Nanobody design against a Litorimonas pyrophosphokinase

A leucine on a helix near the target's C-terminus is the landmark of this site, lying against both the framework and the loops of the starting nanobody. The target is 2-amino-4-hydroxy-6-hydroxymethyldihydropteridine diphosphokinase from Litorimonas, a folate biosynthesis enzyme, and the binder is a VHH of 115 residues. All structures and binding outcomes here come from computation, not measurement.

Target sequence: MNKKMNVAYIALGGNLSNPETTFCQAVAEMRRSEIEIIGVSSLWHSPAWPPELGHPDYVNAALKVETSLTAKNLLSRLHALEALLGRKRSVLNAPRALDLDIIDFAGEVEVNSPILPHPRAHLRAFVLLPIWEIESTWTHPTLHKTSVELLSELPSEDVLDHAVIKRHWLDS

Starting nanobody: QVQLVESGGGLVQAGGSLRLSCAASGFTFSILVEAWYRQAPGKEREWVAAIWSSDGKIKYADSVKGRFTISRDNAKNTVYLQMNSLKPEDTAVYYCYVLSRDNYWGQGTQVTVSA

Structure prediction before any mutation:
């Protein structure tokens, strides 16, 4: 009898000066926690154009993972990683080090803890672009739309300002 | 390597028309959206029109709706901007833009609309 494996999509975000290092640390800990990485997006961010316009300077990525964990246990593991790697948030001028969100867990729909799919993913180009990159056929579990269909419904300027800043950031 | 080659700019009198072209080549990953931007002297670059590659959805800035038409020739891998009923306010450098894994910009082509 085969152990049930769930496919999930995890969004990573950070606005510290070195989010790549923090993301690599997070992935290393996931691998120790029964979370197998089967897809990795580039690092994305929305360049302000011109750069002085004050858009959030966040770096984002997405992971496609396989896990035997439940959605609740996966979320608990992700929260622990945020606490471990982001606890310097209280330092003066230290931005948030790490956000980890479950975007989709095995296509499940859950209205309470964790809310599945993520309740705002369809509104966020910084989530949808990395997912589009790693799985162009991904379909939102309740809206039944692909990432491209969802992206095309956003204001074009909110999508067009995004850019990949690094394609190969994770040691495999 | 990715190349975006713009053409079709020039001088035209108000009420006239121009057609801009952007030939794209060298992409190794799917194109998500192709767009035109413009930048008038002393102003910030602004979005004009976009065409989404997978579903063909088209969007325009309010300032050009009804006058400009974006289209794509898939066989030529070329995006067009048909600009009709041109006004002096449309005077700008027009830039081709492509979003794929990276963002790519053309060098720009000057459009000048005289009164």
């Amino acid at each position: 009898m085969n152990k049930k494996m769930n496919v999930a999509y995890i969004a990573l975000g950070g606005n510290l000066s070195n989010p790549e290092t923090t993301f690599c640390q997070a992935v290393a800990e996931m691998r120790r926690s029964e979370i197998e990485i089967i897809g990795v997006s580039s690092l994305w961010h929305s360049p302000a154009w011109p750069p002085e316009l004050g858009h959030p300077d966040y770096v984002n990525a997405a992971l496609k993972v396989e896990t035997s964990l439940t959605a609740k246990n996966l979320l608990s593991r992700l929260h622990a990683l945020e606490a471990l790697l982001g606890r310097k948030r209280s330092v003066l001028n230290a931005p948030r080090a790490l956000d980890l969100d479950i975007i989709d867990f095995a296509g499940e729909v859950e209205v309470n803890s964790p809310i599945l799919p993520h309740p705002r993913a369809h509104l966020r180009a910084f989530v949808l672009l990395p997912i589009w990159e790693i799985e162009s056929t991904w379909t939102h579990p309740t809206l039944h739309k692909t990432s491209v269909e969802l992206l095309s419904e956003l204001p074009s300027e909110d999508v067009l300002d995004h850019a990949v800043i690094k394609r190969h950031w994770l040691d495999s | 390597q990715v190349q975006l080659v713009e053409s079709g700019g020039g001088l035209v009198q108000a009420g006239g028309s121009l057609r801009l072209s952007c030939a794209a080549s060298g992409f190794t990953f799917s194109i998500l959206v192709e767009a035109w931007y413009r930048q008038a002297p002393g102003k910030e670059r602004e979005w004009v029109a976009a065409i989404w590659s997978s579903d063909g959805k088209i969007k325009y800035a309010d300032s050009v709706k009804g006058r400009f038409t974006i289209s794509r020739d898939n066989a030529k891998n070329t995006v067009y901007l048909q600009m009709n009923s041109l006004k002096p306010e449309d005077t700008a450098v027009y830039y081709c833009y492509v979003l794929s894994r990276d963002n790519y910009w053309g060098q720009g082509t000057q459009v000048t609309v005289s009164a």

Residues are numbered sequentially along each chain, not by an antibody scheme. The landmark, target Leu160, touches binder Val33, Tyr37, Trp47 and Tyr97. Binder CDR1 reaches target Trp132 and Glu133, CDR2 lies along the helix carrying target Val148 to Ser152, and CDR3 approaches the target stretch from His162 to Arg167. Every substitution is in the binder, and each step is made on the running best and compared with it.

Step 1. p.Ile58Thr/p.Asp102Gly is predicted to improve binding and becomes the running best. Position 58 in CDR2 makes no lasting target contact with either side chain, and position 102 in CDR3 only grazes target Val164 and Arg167 before and after. The changes appear in the neighbours. Binder Arg101 gains a backbone hydrogen bond to target Arg167 and sheds an unfavorable closeness between their positive charges, while binder Asn103 gains hydrogen bonds to the backbone of target His162 and Val164. Replacing the aspartate may let CDR3 settle more comfortably, but the two substitutions are not tested apart.

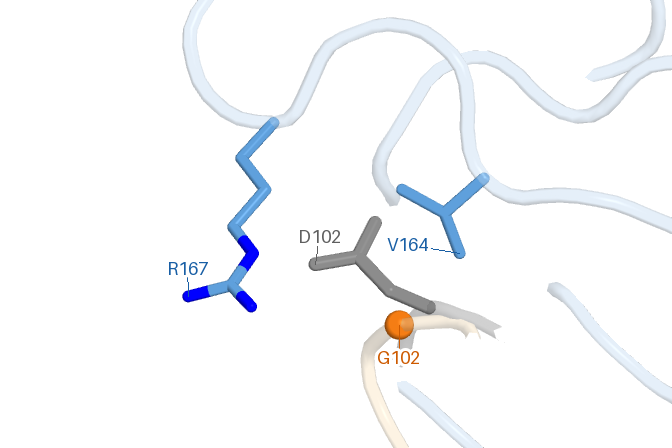
p.Asp102Gly beside target Val164 and Arg167, with the old side chain in gray, the new one in orange and target residues in blue. These views use one predicted model apiece and draw its polar contacts as dashes; some don't hold up in repeat predictions, and the text doesn't count them.

Step 2. p.Trp52Phe/p.Ser54Glu is favored by the calculation, and both CDR2 substitutions are carried forward. Trp52 rests on target Leu151, Ser152 and Val159; the smaller phenylalanine keeps the first two and trades Val159 for Val148. Glu54 retains the serine's contact with target Val148 and is long enough to reach target Thr146, whose hydroxyl offers it a hydrogen bond. Binder Lys57 loses a hydrogen bond to target Ser152. The pair may fit this end of the helix a little differently, though neither member can be credited alone.

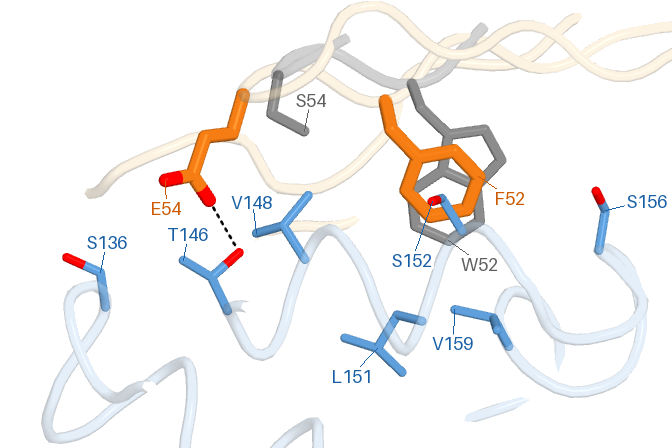
p.Trp52Phe/p.Ser54Glu with target Thr146, Val148, Leu151, Ser152 and Val159.

Step 3. p.Ala50Tyr is predicted to impair binding and is dropped. The CDR2 alanine scarcely reaches target Ser156, whereas tyrosine hydrogen-bonds to it and packs against both Ser156 and Leu160. Binder Leu99 also picks up target Trp44. However, binder Val33, Ala35 and Tyr97 all lose their packing on Leu160. The large ring probably intrudes on the pocket that holds this leucine, costing more than its own contacts return.

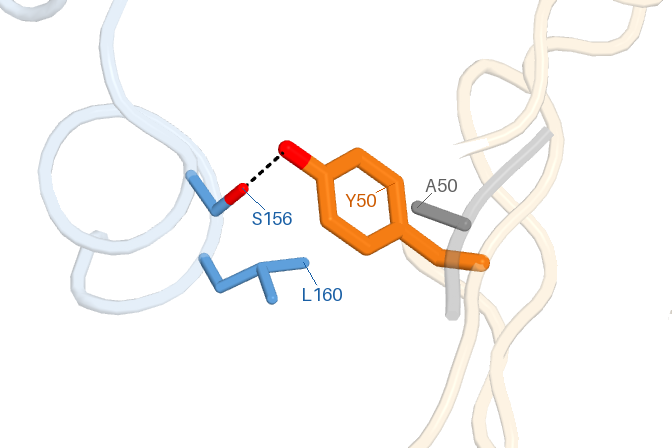
p.Ala50Tyr with target Ser156 and Leu160.

Step 4. p.Leu99Phe is strongly disfavored by the calculation, so the leucine stays. Leu99 in CDR3 sits against target Val159; phenylalanine instead touches target Trp44, Leu129, Leu160 and His162. Meanwhile binder Ala35 and Trp47 lose target Leu160, binder Phe52 loses target Val148, and the positive charges of binder Arg101 and target Arg167 draw close again. The surroundings are largely hydrophobic, so the likely trouble is shape: a broad, rigid ring seems to push the rest of the binder out of position.

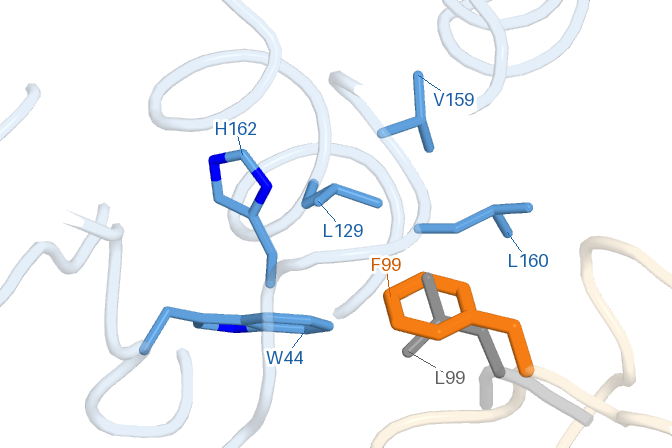
p.Leu99Phe with target Trp44, Leu129, Val159, Leu160 and His162.

Step 5. p.Gly102Ala is predicted to be harmless but no help, and glycine is kept. Alanine gives up the faint contact with target Val164 and Arg167. Binder Arg101 loses its packing and backbone hydrogen bond with Arg167 and comes near that residue's like charge, and binder Tyr104 loses its hydrogen bond to the same arginine. These losses do not explain the level outcome. They do suggest that the gain in step 1 depends neither on glycine specifically nor wholly on the bonds to Arg167.

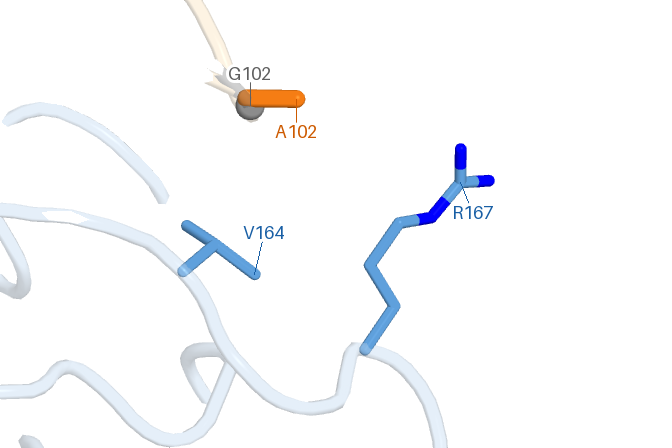
p.Gly102Ala with target Val164 and Arg167.

Step 6. p.Leu32Glu/p.Asp55Glu is predicted to be very harmful and is discarded. In the running best, CDR1 Leu32 nestles among target Trp132, Val148 and Leu151, and CDR2 Asp55 hydrogen-bonds to target Ser152. The variant cannot be placed on the target with confidence, so its contacts are unknown. Forcing a carboxylate into the greasy patch around position 32 is a plausible cause, since it would give up water with no charged partner in return. The longer acid at 55 may also contribute.

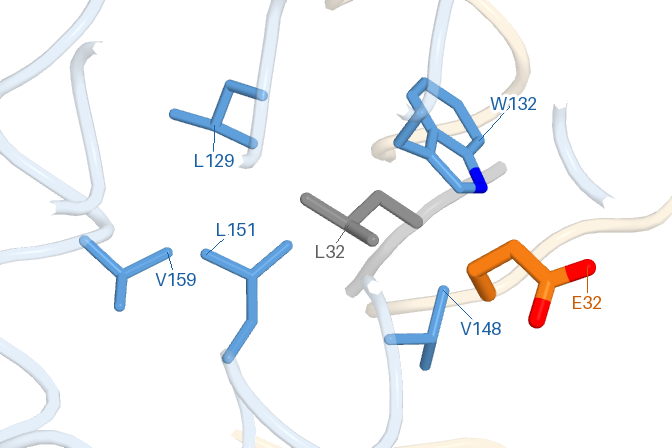
p.Leu32Glu with target Leu129, Trp132, Val148, Leu151 and Val159.

Step 7. p.Asp55Ile is predicted to be helpful and joins the running best. The aspartate's hydrogen bond to target Ser152 gives way to isoleucine packing on target Val148 and Glu149, and binder Leu99 gains contact with target Trp44. Because this substitution is made alone, the gain belongs to it. Covering the valine with a branched hydrophobic side chain is probably worth more than an exposed hydrogen bond, and removing a negative charge near Glu149 may help too.

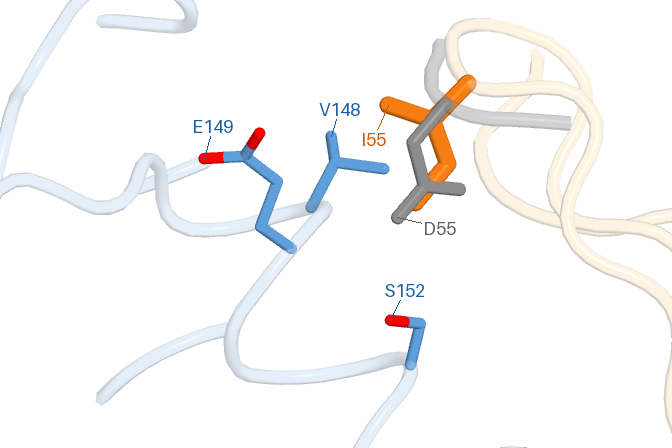
p.Asp55Ile with target Val148, Glu149 and Ser152.

Step 8. p.Phe29Leu/p.Tyr97Asn is disfavored by the calculation and is not kept. Phe29 in CDR1 lies on target Trp132 and Glu133, but leucine holds no stable contact there. Tyr97 in CDR3 both packs on target Leu160 and hydrogen-bonds to its backbone, while the short asparagine hardly reaches it. Binder Leu99 shifts from target Trp44 to Leu160, binder Asn103 moves a hydrogen bond from the backbone of target Val164 to that of Leu160, and binder Trp47 loses Leu160. The rearrangement apparently cannot make up for two missing rings, whose separate costs are unknown.

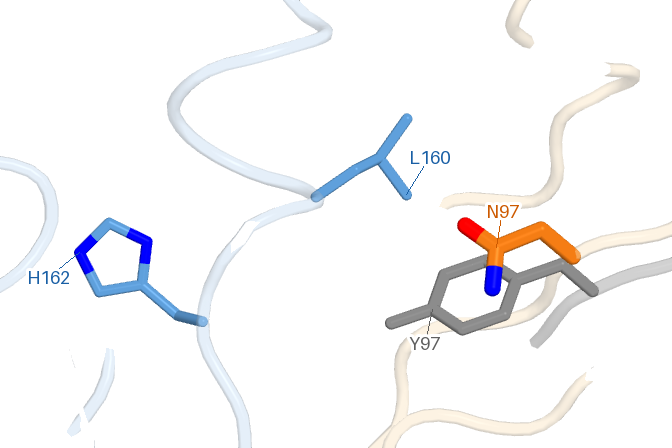
p.Tyr97Asn with target Leu160 and His162.

Step 9. p.Phe52Leu/p.Arg101Pro is predicted to impair binding severely, leaving the running best unchanged. Leu52 still touches target Val148 and Ser152 but no longer Leu151. Pro101 keeps the backbone hydrogen bond to target Arg167 and packs on target Trp132 and Glu133, yet cannot form the arginine's salt bridge with Glu133. Binder Phe29 moves off Trp132 and Glu133 toward Arg167, and binder Ala35 loses target Leu160. Proline may be taking the space that Phe29 needs, although thinner packing at 52 could share the blame.

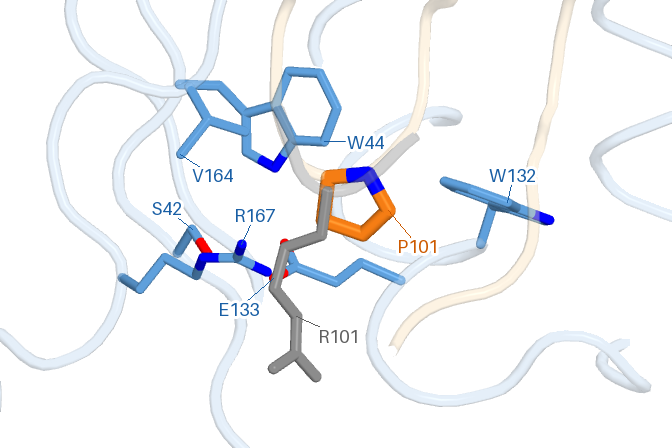
p.Arg101Pro with target Trp132, Glu133, Val164 and Arg167.

Step 10. p.Phe29Trp/p.Leu99Ser is predicted to do considerable harm and is set aside. Despite its size, Trp29 touches only target Glu133 and misses Trp132. Ser99 is small and polar, and nothing replaces the leucine's packing on target Trp44 and Val159. Both positions thus lose hydrophobic contact, and either could account for the result.

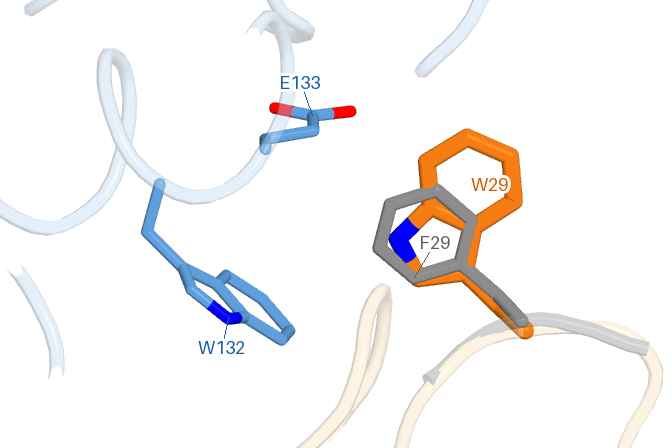
p.Phe29Trp with target Trp132 and Glu133.

Step 11. p.Leu32Pro/p.Arg101Asp is predicted to impair binding, and neither substitution is retained. Pro32 keeps target Trp132 but loses Val148 and Leu151. Reversing the charge at 101 swaps the salt bridge with target Glu133 for one with target Arg167, while the hydrogen bonds to Arg167 from the backbone at 101 and from binder Tyr104 disappear. Binder Ser30 gains a hydrogen bond to target Trp132, and binder Leu99 reaches target Leu129. Either charge can evidently find a partner here, but the new pairing does not appear to cover the combined losses.

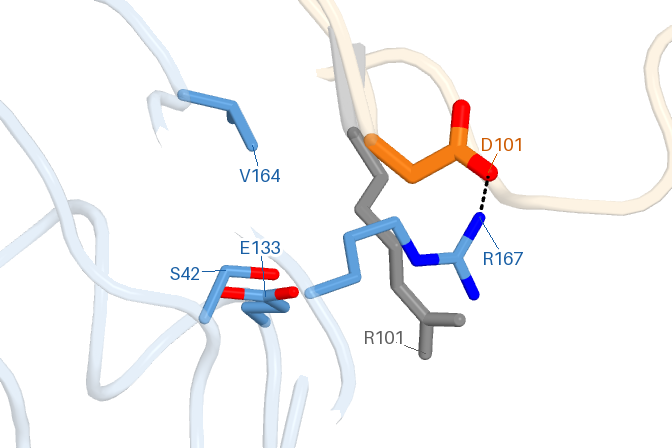
p.Arg101Asp with target Glu133 and Arg167.

Step 12. p.Val33Ile/p.Phe52Tyr leaves predicted binding about the same and is not adopted. Ile33 in CDR1 keeps target Leu160 and extends to Val159. Tyr52 preserves the phenylalanine's packing and adds a hydrogen bond to target Ser156. In exchange, binder Ala35 loses Leu160, binder Tyr97 loses its hydrogen bond to that residue's backbone, and binder Glu54 loses target Val148. The gains and losses from these modest enlargements seem to cancel.

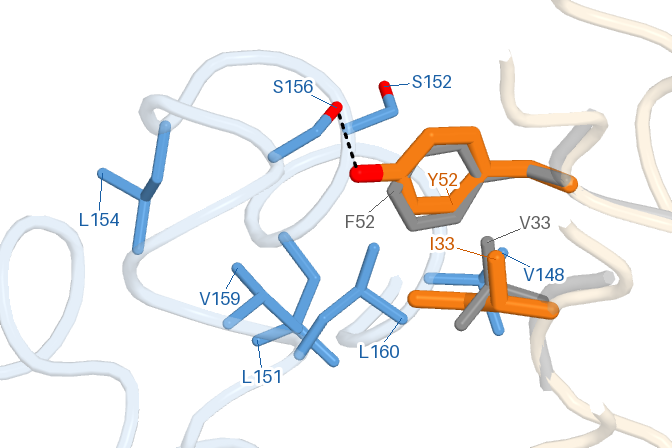
p.Val33Ile/p.Phe52Tyr with target Val148, Leu151, Ser152, Ser156, Val159 and Leu160.

Step 13. p.Ile55Ser/p.Leu99Arg is heavily disfavored by the calculation and goes no further. Ser55 loses the isoleucine's hold on target Val148 and Glu149. Arg99 hydrogen-bonds to the backbone of target His162 but abandons Trp44 and Val159, bringing a charge to a mostly nonpolar spot. Binder Glu54 regains a hydrogen bond to target Thr146, while binder Asn103 and Tyr104 lose theirs to target Val164 and Arg167, respectively. Polar side chains look like poor replacements for these hydrophobic ones, though their effects cannot be separated.

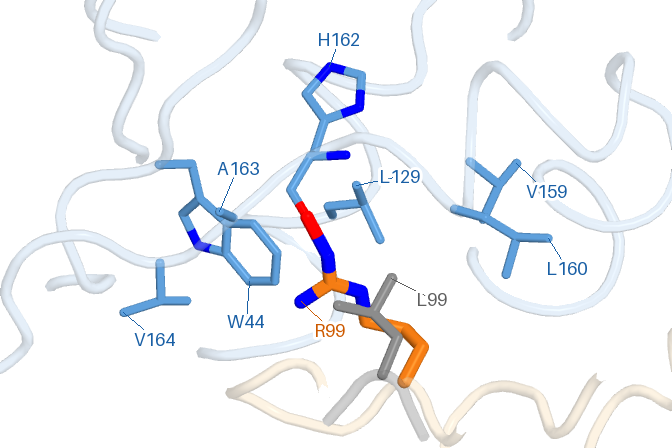
p.Leu99Arg with target Trp44, Val159, His162 and Val164.

Step 14. p.Phe52Trp/p.Glu54Ser is predicted to be neutral, so Phe52 and Glu54 remain. The pair reverses step 2: tryptophan returns to target Val159 at the expense of Val148, serine only brushes Val148, and binder Lys57 recovers its hydrogen bond to target Ser152. The earlier advantage is no longer apparent. One possibility is that binder Ile55 now covers Val148, making the contribution from positions 52 and 54 less important.

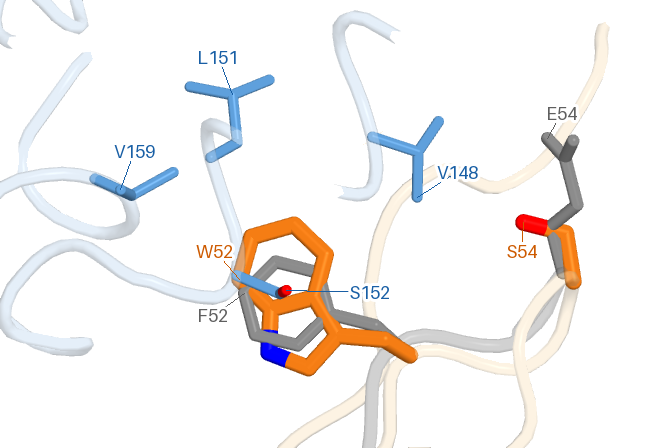
p.Phe52Trp/p.Glu54Ser with target Val148, Leu151, Ser152 and Val159.

Step 15. p.Ile31Val/p.Arg101Gly is predicted to be harmful and is not carried forward. Position 31 in CDR1 only skims target Trp132 with either side chain. Gly101 keeps the backbone hydrogen bond to target Arg167 but loses the salt bridge with target Glu133 and the packing on both residues, and binder Tyr104 lets go of Arg167. The missing arginine side chain is the likelier cause, although it is not tested alone.

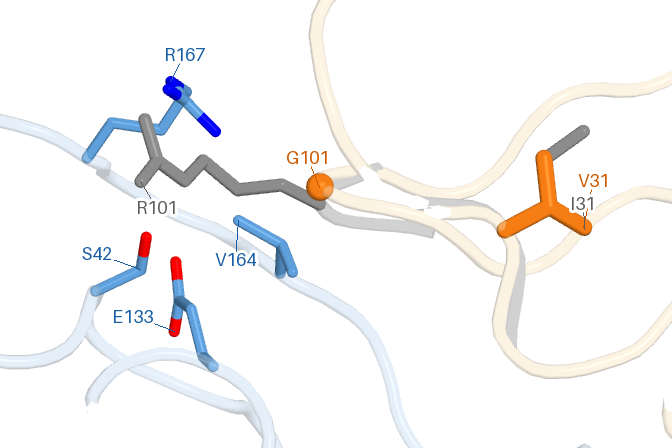
p.Ile31Val/p.Arg101Gly with target Glu133, Val164 and Arg167.

The best design overall comes from step 7 and carries p.Trp52Phe/p.Ser54Glu/p.Asp55Ile/p.Ile58Thr/p.Asp102Gly. It is predicted to bind far better than the starting nanobody, and its interface is modelled with confidence.

Final nanobody: QVQLVESGGGLVQAGGSLRLSCAASGFTFSILVEAWYRQAPGKEREWVAAIFSEIGKTKYADSVKGRFTISRDNAKNTVYLQMNSLKPEDTAVYYCYVLSRGNYWGQGTQVTVSA

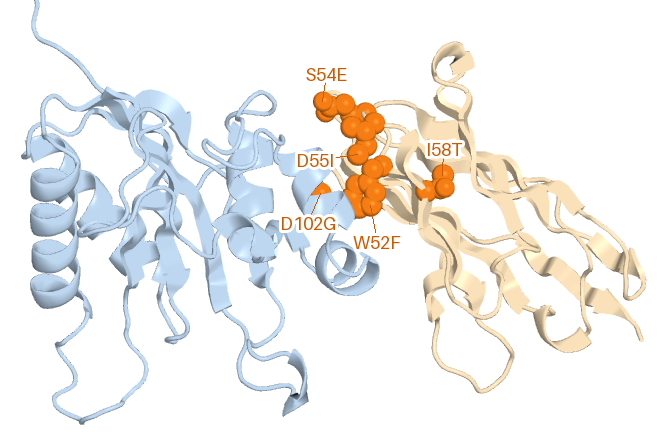
The whole final complex, with the target in pale blue, the binder in pale orange and side chains that differ from the start as orange spheres.

For this target, the predictions favor a close-fitting hydrophobic interface with polar contacts at its edges. Target Leu160 is best enclosed by binder Val33, Ala35, Tyr37, Trp47 and Tyr97, with position 50 left small. Leucine is preferred at binder 99, against target Trp44 and Val159. Binder Phe29 and Leu32 cover target Trp132, with Leu32 also reaching Val148 and Leu151. Along that helix, the calculation favors isoleucine at binder 55 and accepts phenylalanine, tyrosine or tryptophan at 52 in the combinations tried.

At the edges, the favored design has binder Arg101 paired with target Glu133, glycine at 102 (alanine does about as well), and binder Lys57, Lys59 and Asn103 bonding to the target backbone. The predictions argue against large rings at 50 or 99 and, on the evidence of paired substitutions, against polar or charged side chains at 32 or 99 and the removal of Arg101. Added contacts are a poor guide when they come at the expense of the packing around target Leu160.